Side-chain replacements in a nanobody against Pseudonocardia CutA

The starting design was a 118-residue nanobody (VHH) modelled against the divalent cation tolerance protein CutA from an unclassified Pseudonocardia. All structures and binding changes described here came from computation, not from laboratory measurement. Residues are numbered sequentially along each chain, without an antibody numbering scheme.

Target sequence, possibly one domain of the protein: MTLWEVSTATPTESDARALARSAVQAGLAAGAQVEGPVGSVFVHQGEYGEGQEWRVSLMTSEARRVALQGHLVECHVWENPQVTWRELGASDGCADWVERVTRAD

Starting nanobody: EVQLVESGGGLVQPGGSLRLSCAASGYTISRKWNGWYRQAPGKGREFVAAITGRGITIYADSVKGRFTISRDNSKNTVYLQMNSLRAEDTAVYYCAARRSRRRSSLYWGQGTQVTVSS

The two are predicted to dock like this:
Amino acid sequence: MTLWEVSTATPTESDARALARSAVQAGLAAGAQVEGPVGSVFVHQGEYGEGQEWRVSLMTSEARRVALQGHLVECHVWENPQVTWRELGASDGCADWVERVTRAD
Amino acid sequence: EVQLVESGGGLVQPGGSLRLSCAASGYTISRKWNGWYRQAPGKGREFVAAITGRGITIYADSVKGRFTISRDNSKNTVYLQMNSLRAEDTAVYYCAARRSRRRSSLYWGQGTQVTVSS
């Protein structure tokens, strides 16, 4: 089964925790990690910027990946936030856990 | 120009209730993300609650079950109903709205003081 890490970032820790909690409680992710502060460097509308962010990394199943992505965009404090994803390898127990808790009904 | 004006704060006993209002102008709240944050003395501003364009509600763990966010599109106003208030809810409460740009700070109101004290 294909497992996914879906990632975004927020400007504060409390934003990150609220977003992570909402996704897990909705059954869209089995778990999430909030990491930060991390340094951020970027270009936005032709302008260089720097700042601090808190990363949110969420584990989910193939069945829920697209729904999770939509949830993050809908609930994020930024309009049109970065949401990225990558395939994960996982131990059998971890894969079973993720599949079980994110099973769509 | 976007303006958010909070009202409804005040002094209340523990266990009491208050309803905060955030009246928006230059900004239509319908189908948009709106939030409430709070800042206690000596602390950073922290997330309290939000309502999304589709009506999904999100709460900080510390207020879930006690606070309810809602909006009235006809009055262009967002509400925060606060029940079972505790001393640790004492803070300045700020209404917030998304800007149209990624990585922009939120629009903020001026804040309204909520004090929970016996």

The nanobody's framework lay against a target helix, with Y37 hydrogen-bonded to target D15, F47 against S14 and A18, and D61 against R21. CDR1 and CDR2 gathered around the end of another helix: binder W33, T52, I56 and I58 all touched target C75, while T52 and the backbones of G53 and R54 hydrogen-bonded to target E74.

In CDR3, R98 lay along target loop residues V77 to E79, R101 bonded to target Q45, and R102 met target H44 and N80 to Q82. Binder R103 reached the target's strands, resting against F42 and nearby W78, forming a salt bridge with E53 and hydrogen-bonding to S40 and Q82. This design served as the first lead.

Trial 1. Predicted binding deteriorated after T52→S/R103→E, in CDR2 and CDR3. Serine kept the hydrogen bond to target E74 but no longer touched C75. Glutamate at 103 made no lasting contact, and binder R101 took over target S40, E53 and W78. An acid is a poor partner for target E53, which may explain the decline, although the two replacements were not separated. Neither was kept.

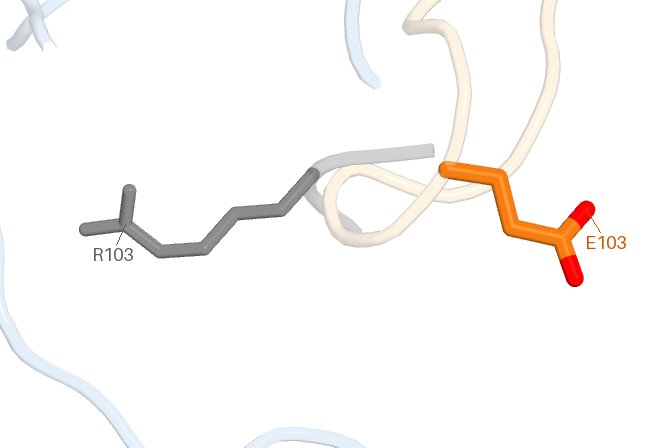
R103→E, with the old binder laid onto the new pose and no target residue near enough to draw; in close-ups the old side chain is gray, the new one orange and target residues blue. Dashes in these pictures mark polar contacts in a single prediction; the text counts only contacts that most of the models share.

Trial 2. Following R103→P, predicted affinity decreased sharply relative to the current lead. Proline only grazed target H44, giving up arginine's salt bridge, hydrogen bonds and aromatic neighbours. Binder R102 picked up target S40 and E53, apparently without compensating. Proline has neither reach nor charge, and it may also have constrained the loop. The arginine stayed.

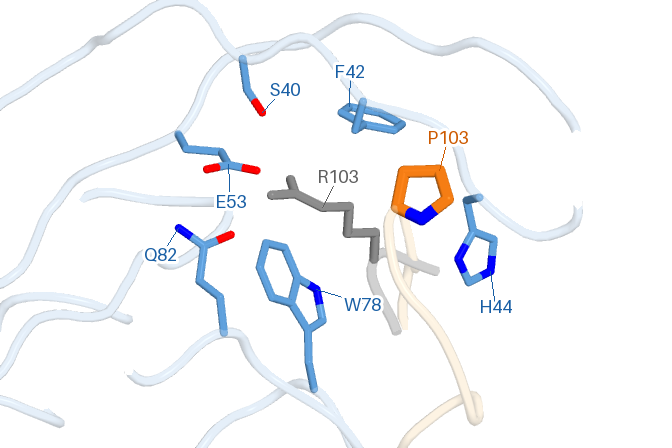
R103→P with target S40, F42, H44, E53, W78 and Q82.

Trial 3. The CDR3 variant S104→F was expected to bind about as strongly as the current lead. Serine had only brushed target W78, whereas phenylalanine settled against target H44. Binder R102 meanwhile lost its contact with target N80, so one contact may simply have been traded for another. The replacement was not kept.

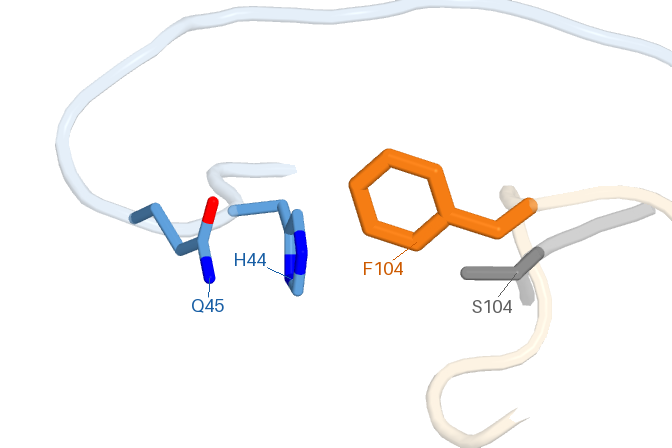
S104→F with target H44 and Q45.

Trial 4. For G53→K/S100→K, in CDR2 and CDR3, computed affinity came out about even with the current lead. The backbone hydrogen bond from position 53 to target E74 disappeared, and position 100 remained in only marginal contact with target E79. Each lysine was near an acid, but neither formed a salt bridge. The lead was unchanged.

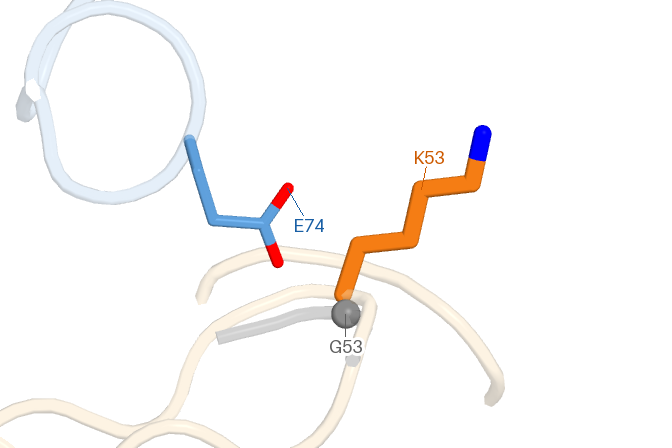
G53→K with target E74.

Trial 5. After I58→L in CDR2, predicted binding improved. Isoleucine had touched target A18, S22 and C75, and leucine retained S22 and C75, so the contacts alone did not explain the gain. Leucine branches farther from the backbone and may have fitted more comfortably between the two target helices. This variant became the current lead.

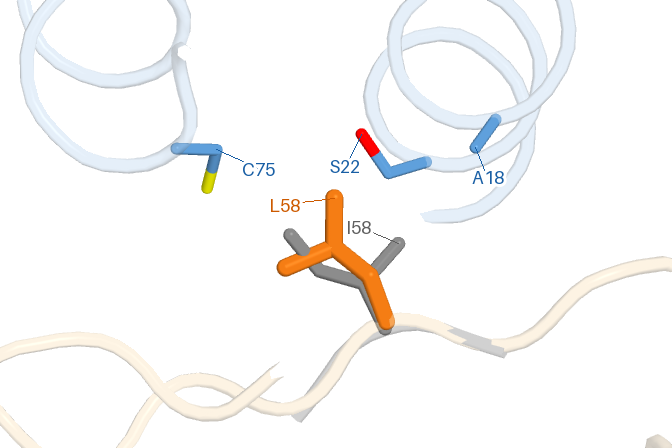
I58→L with target A18, S22 and C75.

Trial 6. Following R102→N in CDR3, modelled affinity was roughly maintained. In the current lead, this arginine only skimmed target H44 and W78. Asparagine lay against both H44 and N80, bonding to H44 through its backbone and to the N80 backbone through its side chain. A short amide suited this spot but brought no clear advantage, and it was not adopted here.

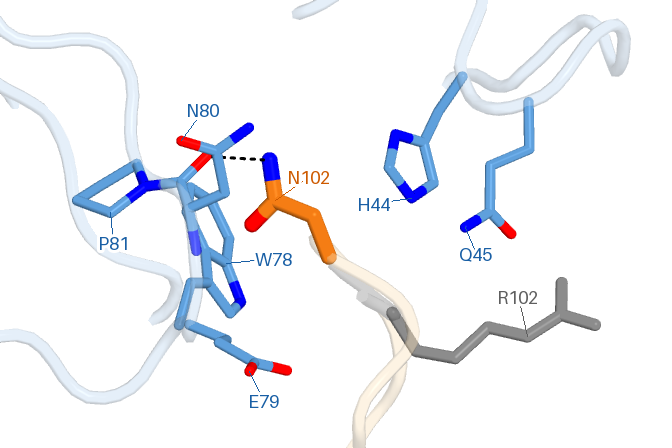
R102→N with target H44, Q45 and W78 to P81.

Trial 7. The CDR2 variant R54→S was predicted to bind about as strongly as the current lead. The backbone hydrogen bond to target E74 survived, and a hydrogen bond from the serine hydroxyl replaced arginine's close contact with that residue. The positive charge therefore seemed dispensable. The lead stood.

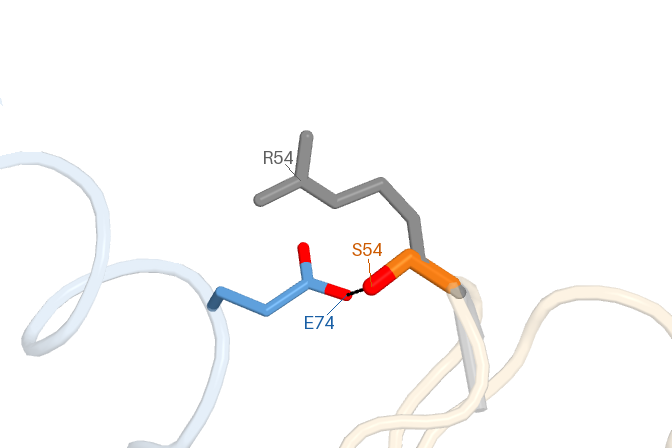
R54→S with target E74.

Trial 8. Set against the current lead, R98→K/L106→A in CDR3 came out about even in predicted affinity. Lysine followed the same path along target V77 to E79, kept the bond to the H76 backbone and added one to the V73 backbone. Alanine gave up a faint contact with V77. Binder R99 gained a salt bridge to target D15 and backbone bonds to V77 and E79, while R103 left target F42 and W78. These shifts may have cancelled, and the pair was not kept.

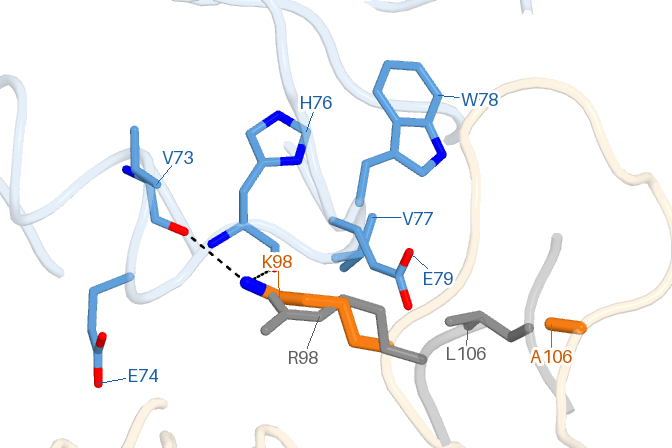
R98→K/L106→A with target V73, E74 and H76 to E79.

Trial 9. Modelled binding improved after R101→G in CDR3. In the current lead, arginine had only fringe contacts with target H44, Q45 and E79. Glycine's backbone hydrogen-bonded to E79, and neighbouring binder R102 gained a backbone-to-backbone bond with the same residue. Removing the side chain probably let CDR3 settle closer to the target loop. The new lead carried L58 and G101.

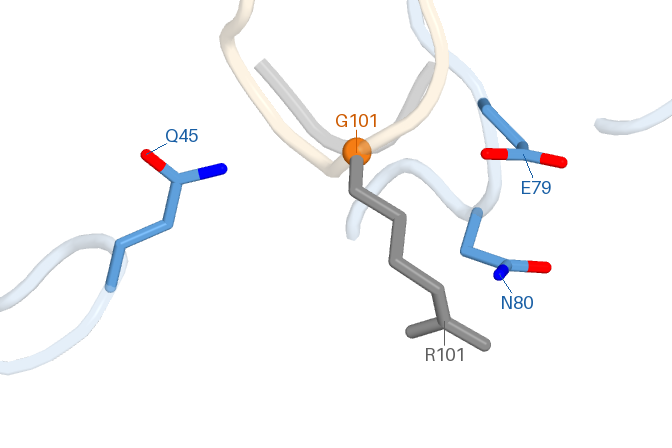
R101→G with target Q45, E79 and N80.

Trial 10. When R54→S was tried on this lead, predicted affinity was essentially maintained. Serine again bonded to target E74 through both backbone and side chain, while binder R102 lost its backbone bond to target H44. As before, the backbone seemed to matter more at position 54 than the charge. The replacement was not kept.

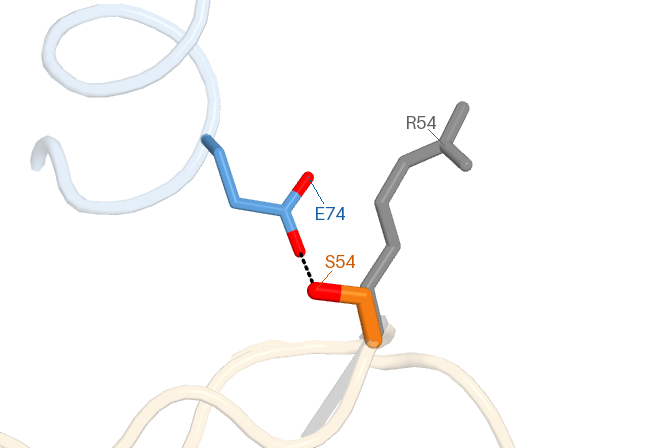
R54→S in the G101 background, with target E74.

Trial 11. The CDR2 variant G53→D was expected to bind about as well as the current lead. Glycine had made little contact with target E74, and aspartate put a negative charge near that acid. Binder I56 also came to rest against E74. Any repulsion was apparently mild or offset, and with the earlier lysine variant this suggested a tolerant position. Glycine stayed.

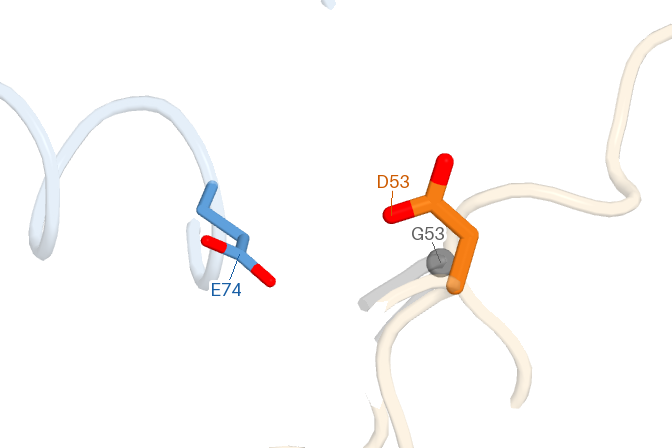
G53→D with target E74.

Trial 12. The computed affinity of Y59→N, in CDR2, came out level with the current lead. Tyrosine had hydrogen-bonded to target R21 through its backbone, whereas asparagine hardly engaged R21. Neither that bond nor the aromatic ring appeared essential. The lead was unchanged.

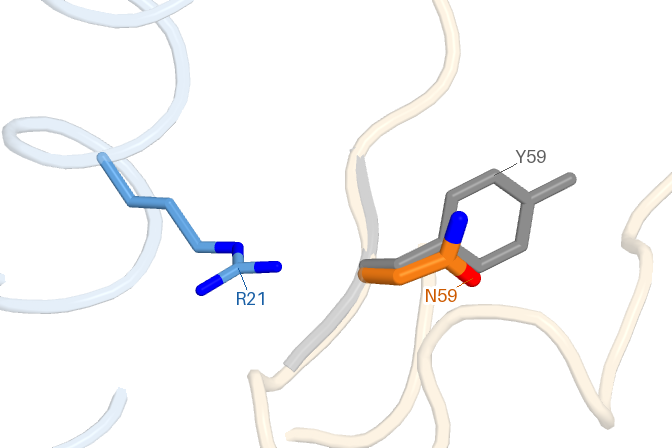
Y59→N with target R21.

Trial 13. After R103→P was introduced into this lead, predicted binding deteriorated greatly. Proline touched target H44 but lost F42, W78 and the salt bridge with E53. The backbone bonds from binder G101 and R102 to target E79 also went, as did the close contact of binder W33 with target C75. Position 103 thus seemed to support the interface well beyond its own contacts. R103 was retained.

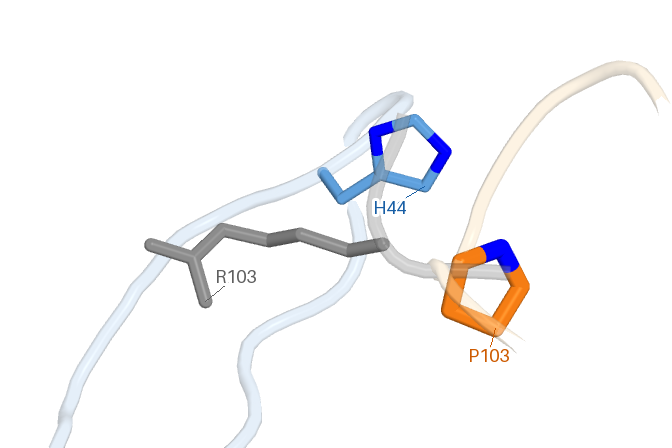
R103→P with target H44, the old binder laid onto the new pose.

Trial 14. Following Y59→D/R102→N, in CDR2 and CDR3, predicted affinity increased over the current lead. Aspartate kept the backbone bond to target R21 and added a salt bridge to it. Asparagine kept the bond to the target N80 backbone but shed arginine's other contacts, while binder G101 gained backbone-to-backbone bonds with target E79 and N80. Binder L106 closed on target V77, and K64 lost its bond to target Q25. The salt bridge was a plausible contributor, but Y59→D was never tried alone and R102→N had been neutral only on an earlier lead, so neither could be credited separately. Both were carried forward.

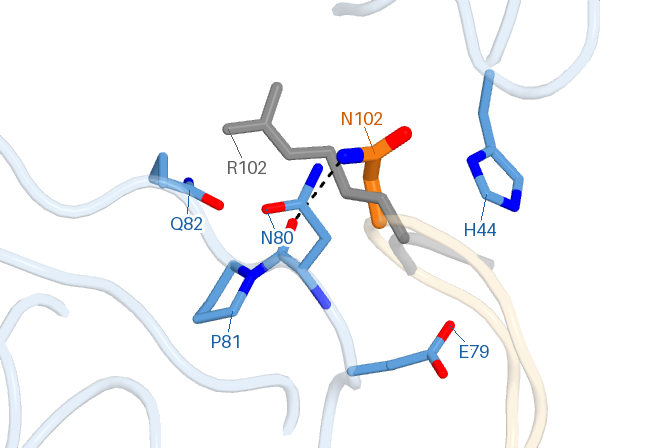
R102→N with target H44 and E79 to Q82.

Trial 15. The T52→V/R103→H variant, in CDR2 and CDR3, was predicted to bind less strongly than the current lead. Valine still touched target E74 and C75 but had no hydroxyl to bond to E74, and binder R54 lost its hold on that residue too. Histidine stayed against target F42, H44 and W78, with a hydrogen bond to E53 in place of the salt bridge. Either weakened link to an acid could have been responsible. Neither replacement was kept.

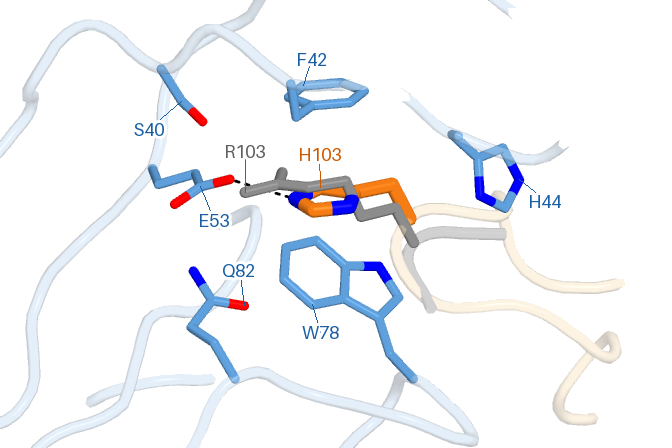
R103→H with target S40, F42, H44, E53, W78 and Q82.

Trial 16. For G101→I in CDR3, modelled affinity came out behind the current lead. Glycine's backbone bonds to target E79 and N80 vanished, and isoleucine merely brushed target H44 and Q45. Binder S104 also lost a hydrogen bond to H44. The branched side chain probably prevented the close approach of the two backbones. Glycine stayed.

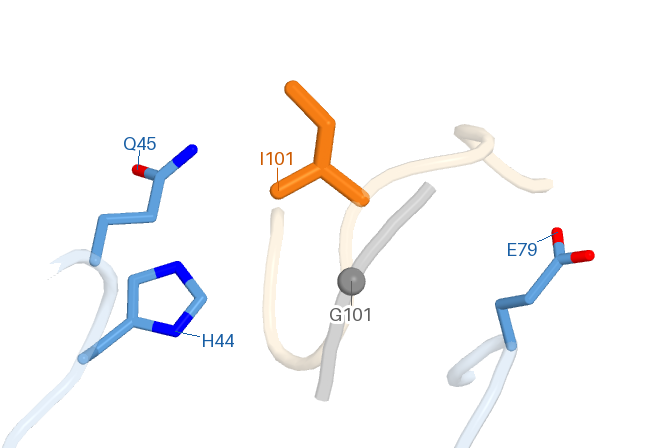
G101→I with target H44, Q45 and E79.

Trial 17. Predicted binding deteriorated after G101→F. The same backbone bonds were lost, and the ring made only glancing contact with target H44, E79 and N80. Binder N102 gained a backbone bond to H44 while R103 lost contact with it. Arginine, isoleucine and phenylalanine had all fared worse than glycine here, suggesting a need for minimal size or backbone freedom. The lead stood.

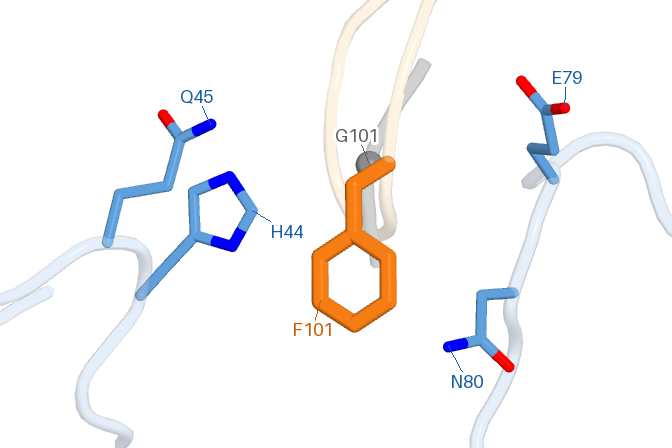
G101→F with target H44, Q45, E79 and N80.

Trial 18. Following T52→L in CDR2, computed affinity decreased steeply from that of the current lead. Leucine touched target E74 and C75 but could not hydrogen-bond to E74. Binder R54 exchanged its backbone bond and close contact with E74 for a salt bridge, and W33 no longer rested against C75. New backbone bonds from binder N102 and R103 to target H44 did not make up the loss. The missing hydroxyl and extra bulk probably unsettled this patch together. Threonine stayed.

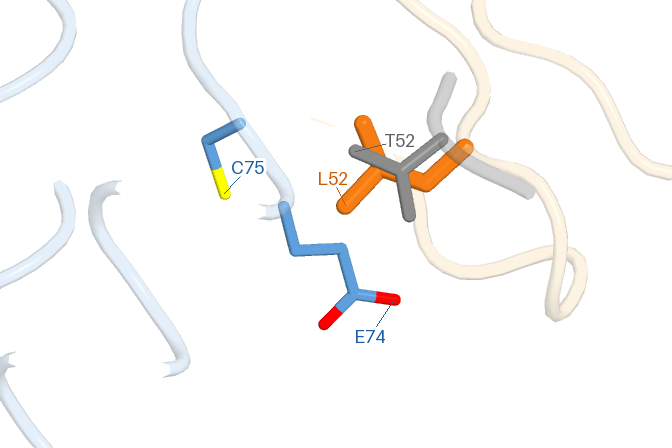
T52→L with target E74 and C75.

Trial 19. The CDR2 variant L58→M was expected to bind about as strongly as the current lead. Methionine kept target S22 and C75 and also reached A18 and L19, while binder S104 lost its bond to target H44. As with isoleucine, a wider spread of contacts did not mean a better prediction. Leucine was retained.

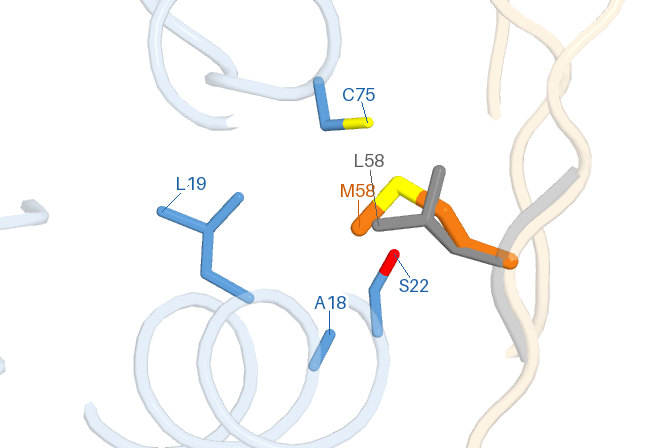
L58→M with target A18, L19, S22 and C75.

The best design was the lead from trial 14, carrying I58→L/Y59→D/R101→G/R102→N. It was predicted to bind far better than the starting design, and its interface was modelled with confidence.

Final nanobody: EVQLVESGGGLVQPGGSLRLSCAASGYTISRKWNGWYRQAPGKGREFVAAITGRGITLDADSVKGRFTISRDNSKNTVYLQMNSLRAEDTAVYYCAARRSGNRSSLYWGQGTQVTVSS

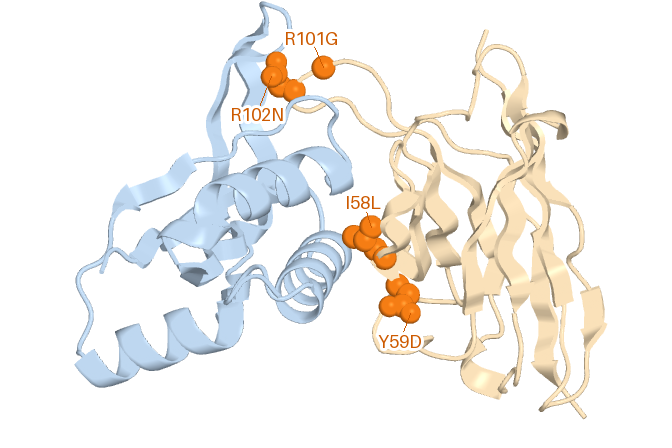
The whole final complex, with the target pale blue, the binder pale orange and side chains that differ from the start as orange spheres.

Against this target, the predictions favored a long, positively charged side chain at binder position 103, able to lie against target F42, H44 and W78 while pairing with E53. They favored glycine at 101, whose backbone met target E79 and N80, and a small hydroxyl-bearing residue at 52, where threonine bonded to target E74 and touched C75. Leucine or methionine suited position 58, between target S22 and C75. Aspartate at 59, facing target R21, was favored together with asparagine at 102, facing the N80 backbone.

Binder W33, Y37 and F47 also carried the interface but were never varied. Position 98 lay along target V77 to E79 as either arginine or lysine, and positions 53, 54, 100 and 104 tolerated the replacements tried without a predicted gain. The predictions argued most strongly against proline at 103 and leucine at 52, and plainly against bulky residues at 101. Glutamate or histidine at 103 and serine or valine at 52 remained suspect, having appeared only in pairs that were predicted to bind less well.